Client: How does a small protein cover exposed leucines and valines while also satisfying the polar loops and acidic side chains beside them?

Consultant: That is the problem at this site on an XMAP215/Dis1/CLASP TOG domain-containing protein. Every structure and binding outcome here is a computational estimate, and none has been measured.

Client: The target sequence is: MAEEVDFNKLPLEERVQHKVWKARVSGYEGCVKHFKTIDDENSNEFSKYVSLLKKFVVDSNAVAQEKGLDAVLTFVECASPTISGRY

The starting minibinder, our first baseline, is: SEKEEMIEALKKQIEILARLLEELGVPPDDSEAQKRAYKEAAKQLLEDIKNASESALKFIKNLFFPPEYFSEEELERLRKIIEEKIRQQ

In silico complex, binder last:
């Protein structure tokens, strides 16, 4: 019997880069929540994800890809134009 | 604003992609079918945009037309389309 894996206990940065697509979904959903909790639109927390966001949109799993796009949307909504405009 | 244009483009891309994946019956793990649907959604998004700042158009190009999915020839055609849209505004 396969045990249920709780990806939510892994760091966000690890989850969004995980080999298992369900872990990446957990990471993307966690990013949505995390970005919404950041008070400072210029926070270095946003800067940490800039290089990772490009991979969110090309996720090889269609379910994960849609969640990755949700995370990118939240990033653009929450981060300053200076940080989000780096694309 | 430019930020609002970027947000609108993202929302529209998500909507178009979800529709195409459903219409085409793309299995979640069929990465070639997924890639084709994504490329079509990105092309439809660009066609649908009537008025966008140069910054928003560059954002769309850089985010929704990744080199992982698009050939250099396709990216060159895209660049010309975007240049024309900028000129027309």
């Amino acid at each position: 019997m396969a045990e249920e894996v709780d990806f939510n206990k892994l760091p966000l940065e690890e989850r969004v880069q995980h080999k298992v697509w369900k872990a990446r979904v957990s990471g993307y959903e966690g990013c949505v929540k995390h970005f919404k909790t950041i008070d400072d639109e210029n926070s270095n927390e946003f800067s940490k994800y800039v290089s990772l966001l490009k991979k969110f949109v090309v996720d090889s799993n269609a379910v994960a890809q849609e969640k990755g796009l949700d995370a990118v949307l939240t990033f653009v909504e929450c981060a300053s134009p200076t940080i989000s405009g780096r694309y | 604003s430019e930020k609002e244009e970027m947000i609108e483009a993202l929302k529209k891309q998500i909507e178009i992609l979800a529709r195409l994946l459903e219409e085409l019956g793309v299995p979640p793990d069929d990465s070639e079918a997924q890639k084709r649907a994504y490329k079509e959604a990105a092309k439809q998004l660009l066609e649908d945009i009537k008025n966008a700042s140069e910054s928003a158009l560059k954002f769309i190009k850089n985010l929704f037309f990744p080199p992982e999915y698009f050939s250099e020839e396709e990216l060159e055609r895209l660049r010309k389309i975007i240049e024309e849209k900028i000129r027309q505004q």

What about Q34D+Y38M in the binder's second helix? Q34 hydrogen-bonds to the target's D59 backbone and Q65, and Y38 also rests on Q65.

Consultant: The predicted effect is negative. M38 still touches Q65, but D34 reaches only the target's A62. Aspartate may be too short to span that loop, though either mutation could be responsible.

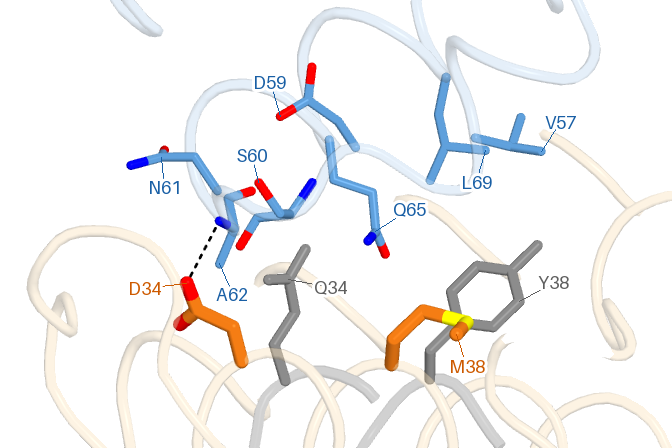
Q34D+Y38M near the target's D59, A62 and Q65, with old side chains gray, new ones orange and target residues blue. The close-ups each come from a single predicted structure, whose polar contacts are dashed; the text counts only contacts that most of the models share.

Client: And F59I, in the third helix? The phenylalanine lies against the target's V76 and Y87.

Consultant: It is predicted to weaken binding. I59 holds no lasting contact, and the binder's L63 leaves the target's V57. Isoleucine is hydrophobic too, but probably lacks the ring's reach.

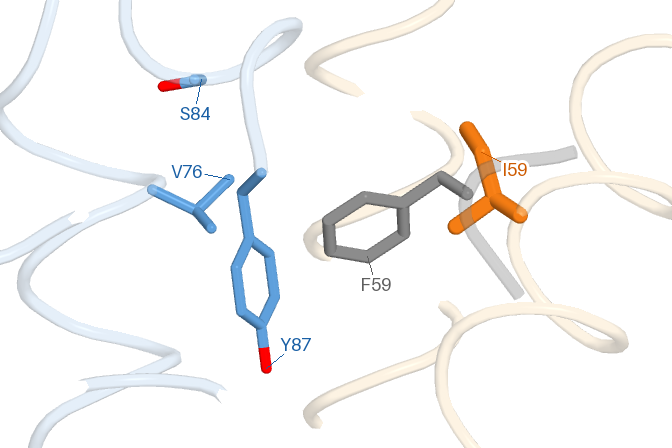
F59I beside the target's V76, S84 and Y87.

Client: In the first helix, I14 covers the target's L69 and L73, and L21 meets its E66. What does I14T+L21A do?

Consultant: It is expected to reduce affinity greatly. T14 only grazes L69, and A21 has no stable partner. Both side chains shrink, so lost nonpolar burial is a plausible shared cause.

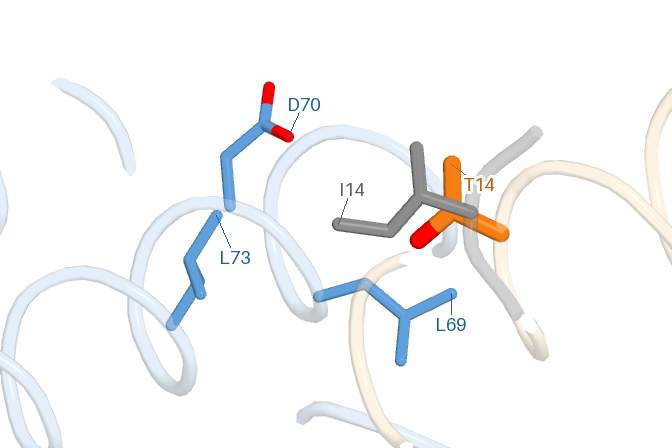
I14T with the target's L69, D70 and L73.

Client: Consider L10I+A18R, on the same helix. L10 nestles among the target's V72, L73 and V76, while A18 brushes its E66.

Consultant: Predicted binding is essentially unchanged. I10 keeps all three partners and R18 forms a salt bridge with E66, but the binder's I14 loses L73 and its L21 loses E66. Gains and losses may cancel.

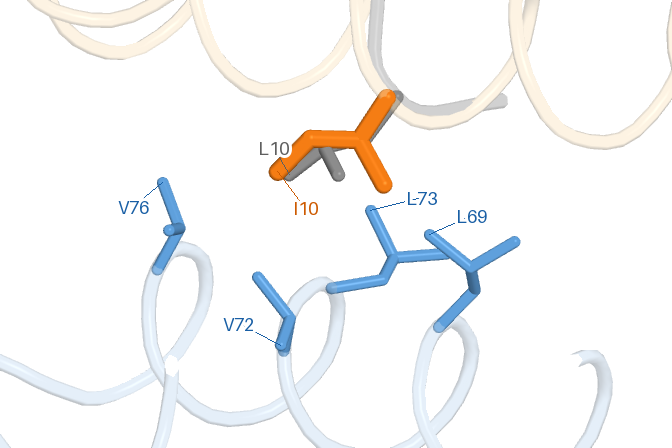
L10I among the target's L69, V72, L73 and V76.

Client: What about K3R, near the start of that helix? The lysine hydrogen-bonds to the target backbone at E77 and A79.

Consultant: The predicted effect is neutral. R3 keeps those bonds, adds one to the target's V76 backbone and forms a salt bridge with its E41. Exposed polar interactions compete with water, which may explain why they add so little.

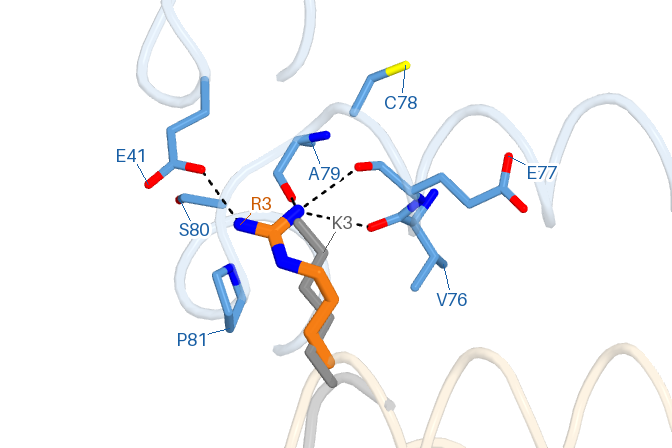
K3R with the target's E41, V76, E77, A79 and P81.

Client: And K58V? That third-helix lysine hardly reaches the target's Y87.

Consultant: It performs about like the baseline in silico. The valine makes no persistent target contact, so the position seems peripheral.

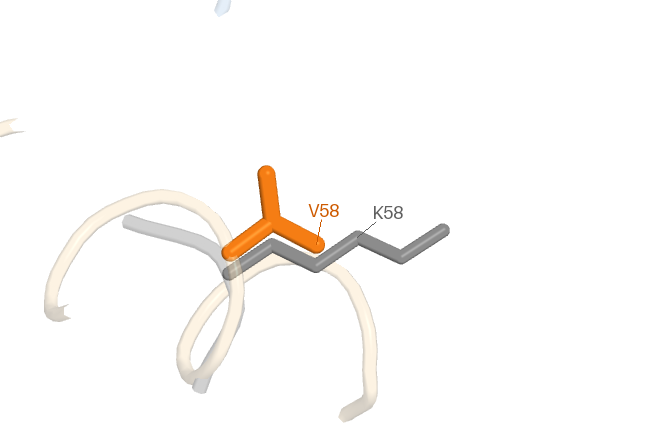
K58V, with no target residue near enough to be drawn.

Client: How about L17M+Y69V? L17, in the first helix, leans on the target's Q65. The binder's Y69, in a loop, hydrogen-bonds to Q65 and touches the target's V58.

Consultant: The pair is predicted to strengthen binding and becomes the baseline. M17 stays on Q65, and V69 keeps V58 without the hydrogen bond. The binder's Q13, Y38 and L63 gain the target's L69, V58 and L53, respectively, while a few other contacts fade. Flexible methionine and smaller valine may let the helices settle better, but neither earns the credit alone.

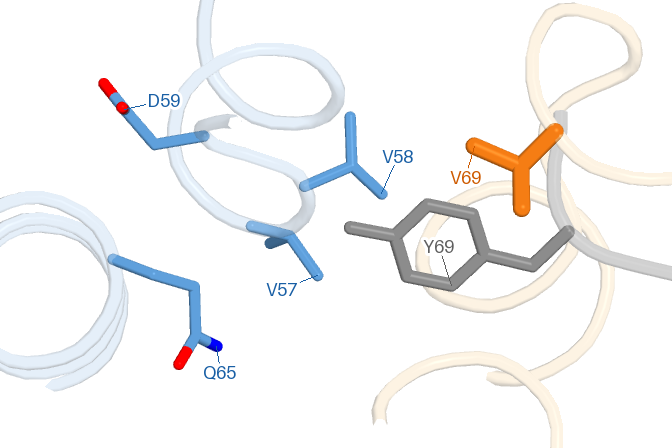
Y69V near the target's V57, V58, D59 and Q65.

Client: From there, what does K3M+P28T do? K3 bonds to the target's E77 backbone, and the backbone of loop residue P28 bonds to the target's N61 and A62.

Consultant: The predicted effect is strongly negative, and no reliable pose emerges, so the new contacts are unknown. Methionine cannot donate lysine's hydrogen bonds, and threonine may loosen a loop that proline stiffens. Either could matter.

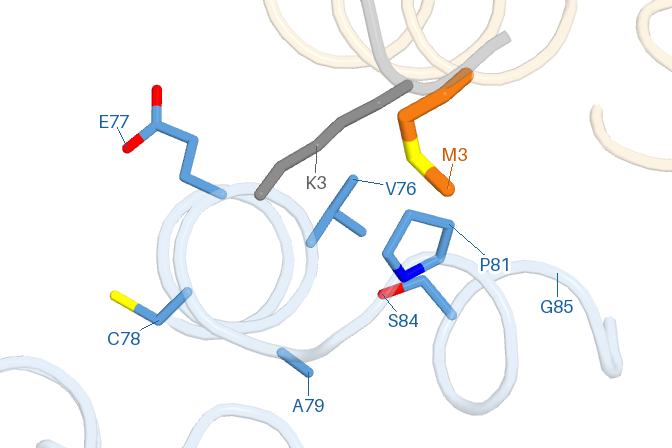
K3M near the target's V76, E77, A79 and P81.

Client: And Q34Y+Y38A? Q34 bonds to the target's D59 backbone, and Y38 now covers its V57 and V58.

Consultant: This variant underperforms badly in silico, with its placement uncertain. A ring at 34 might not fit against the target loop, while alanine at 38 would probably leave the valines uncovered.

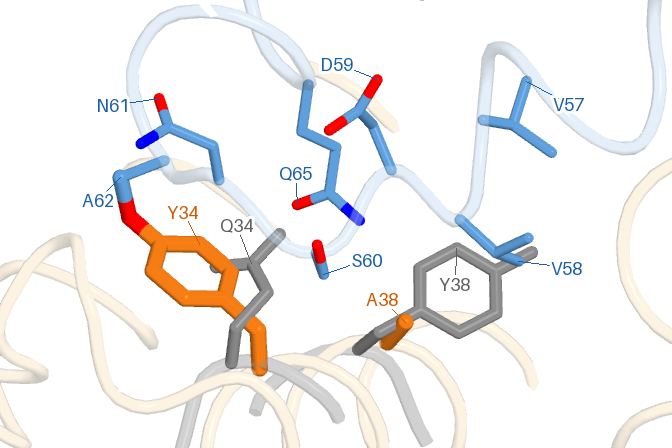
Q34Y+Y38A with the target's V57, V58, D59, A62 and Q65.

Client: What of Q13E+D29E? Q13, in the first helix, touches the target's L69, and loop residue D29 skims its N61.

Consultant: Expected affinity falls sharply. Neither glutamate keeps a target contact, and the binder's I7 loses the target's L73. Negative charge may be unwelcome beside a leucine on an acidic helix, although D29E could contribute.

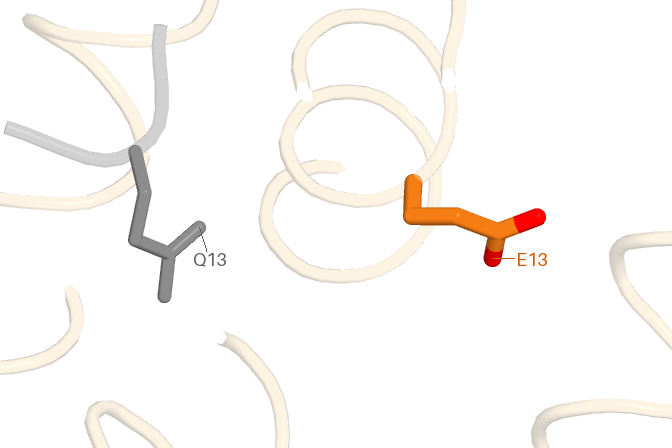
Q13E, with the old binder laid onto the new pose and no target residue close enough to draw.

Client: Take P28A+F59L. P28 pairs backbones with the target's A62, and F59 sits on its V76 and Y87.

Consultant: Together they are predicted to weaken binding severely, and the model finds no trustworthy arrangement. Losing the ring may hurt, as with F59I, and alanine may relax the loop. Their shares cannot be separated.

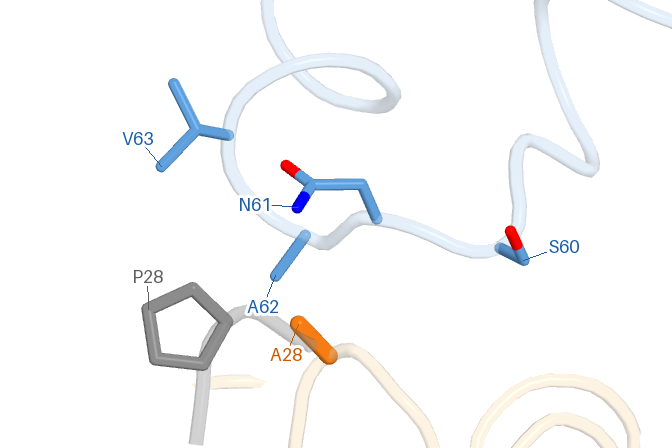
P28A beside the target's S60, N61, A62 and V63.

Client: And D29S+Q34E? D29 only skirts the target's N61, while Q34 bonds to its D59 backbone and touches S60 and A62.

Consultant: The predicted effect is heavily negative, without a dependable pose. Glutamate matches glutamine's length but cannot donate a hydrogen bond to a backbone carbonyl, and it brings negative charge toward D59. That is a plausible cause, though D29S is not ruled out.

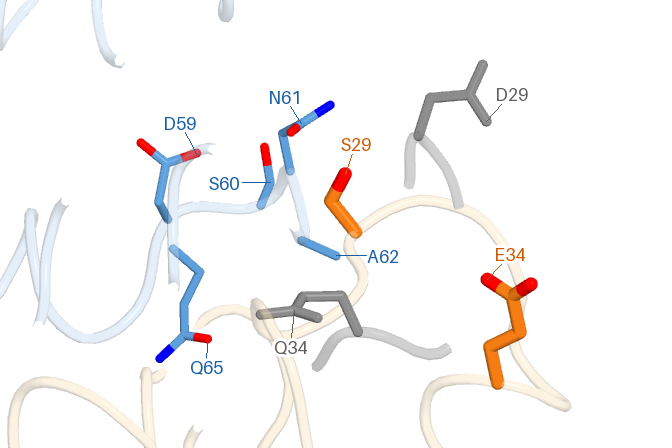
D29S+Q34E laid onto the earlier design's pose, near the target's D59, S60, N61 and A62.

Client: What about L10P, where the leucine contacts the target's V72, L73 and V76?

Consultant: It is expected to reduce affinity drastically, and the binder cannot be placed with confidence. Unlike isoleucine, proline lacks the backbone NH a helix needs, so it probably distorts the helix as well as covering less of the patch.

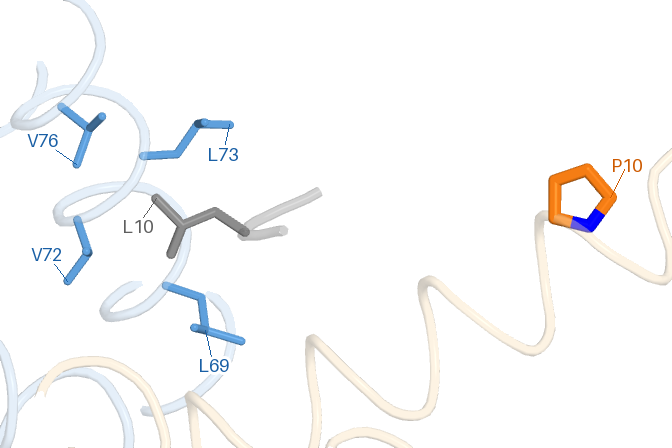
L10P laid onto the earlier design's pose, among the target's L69, V72, L73 and V76.

Client: And M17W? The methionine lies along the target's Q65.

Consultant: It falls far below the baseline in silico, leaving the pose unresolved. Leucine and methionine both fit here, so the rigid indole is probably too bulky.

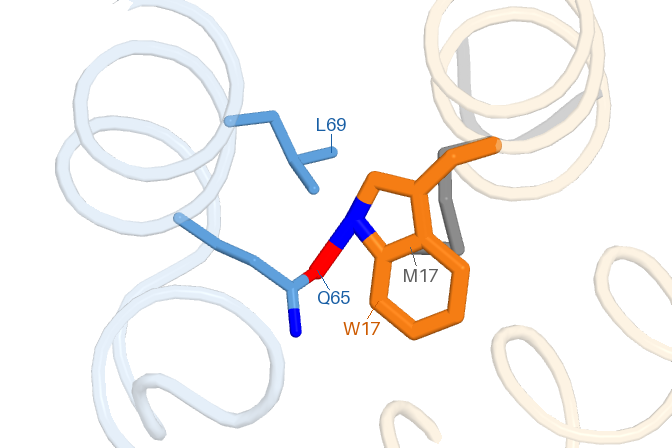
M17W next to the target's Q65 and L69.

Client: How does L63Q fare? This third-helix leucine touches the target's L53, K54, V57 and Y87.

Consultant: It is predicted to weaken binding substantially. Q63 hydrogen-bonds to Y87 but gives up L53 and V57, and the binder's N62 loses its hold on Y87. The new bonds apparently cannot repay the lost hydrophobic contact.

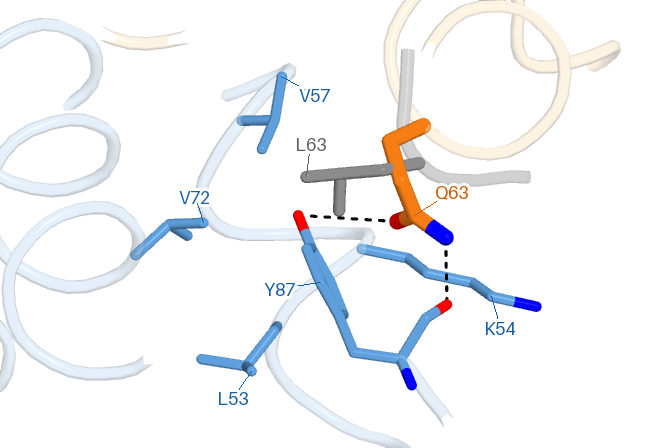
L63Q with the target's L53, K54, V57 and Y87.

Client: What about Q13F, replacing the glutamine against the target's L69?

Consultant: It is expected to enhance affinity and joins the baseline. F13 also lies on L69, and a nonpolar ring probably shields that leucine better than an amide does. Elsewhere, the binder's K3 gains the target's A79 and P81 and its P28 gains V63, while a few contacts lapse.

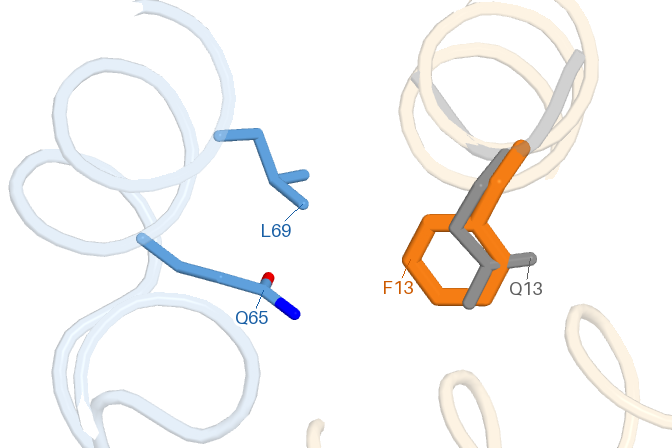
Q13F beside the target's Q65 and L69.

Client: And I14K+S31A? I14 touches the target's L69 and L73, and S31, in the second helix, just reaches its S60.

Consultant: Predicted affinity holds about level, so the baseline stays. K14 loses L73 but keeps L69 and forms a salt bridge with the target's D70, while A31 remains marginal. Lysine's long carbon chain and charge may compensate in a way that threonine could not.

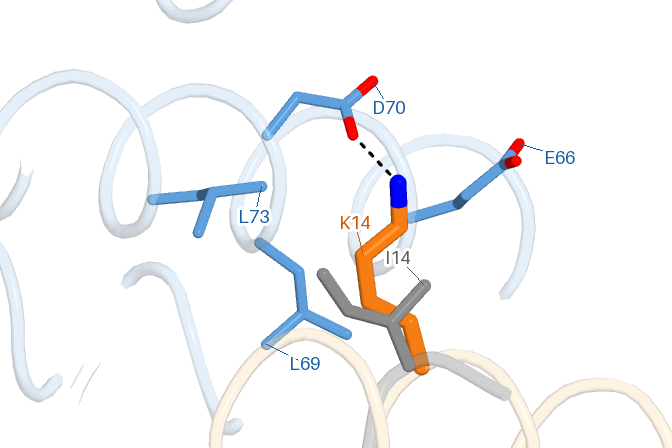
I14K with the target's E66, L69, D70 and L73.

Client: Which design comes out best overall?

Consultant: The one carrying Q13F+L17M+Y69V. It outperforms the start in silico, and its modelled interface is confident.

Its sequence is: SEKEEMIEALKKFIEIMARLLEELGVPPDDSEAQKRAYKEAAKQLLEDIKNASESALKFIKNLFFPPEVFSEEELERLRKIIEEKIRQQ

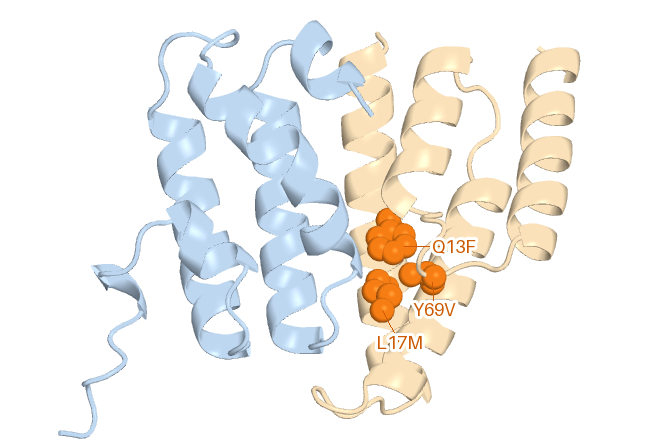
The final complex, with the target pale blue, the binder pale orange and side chains that differ from the start as orange spheres.

Client: So what does this target want from a binder?

Consultant: The predictions favor nonpolar cover for its leucines and valines. On the binder's first helix, that means leucine or isoleucine at 10 against the target's V72, L73 and V76, phenylalanine at 13 against L69, and isoleucine or lysine at 14. A moderate side chain such as methionine suits 17, beside the target's Q65. On the third helix, they favor phenylalanine at 59 over the target's V76 and Y87, and leucine at 63 against its V57. Valine suffices at binder position 69, at least alongside M17.

Around that core, they favor lysine or arginine at 3, donating hydrogen bonds to the target backbone near E77. They also favor keeping the binder's P28 and Q34 against the target's D59 to A62 stretch, and its Y38 over the target's V57 and V58, though those three change only in paired mutations.

They disfavor proline at 10, tryptophan at 17, isoleucine at 59, glutamine at 63 and, less certainly, acidic residues at 13 or 34. Added salt bridges bring no clear predicted gain, and added hydrogen bonds do not appear to replace hydrophobic packing.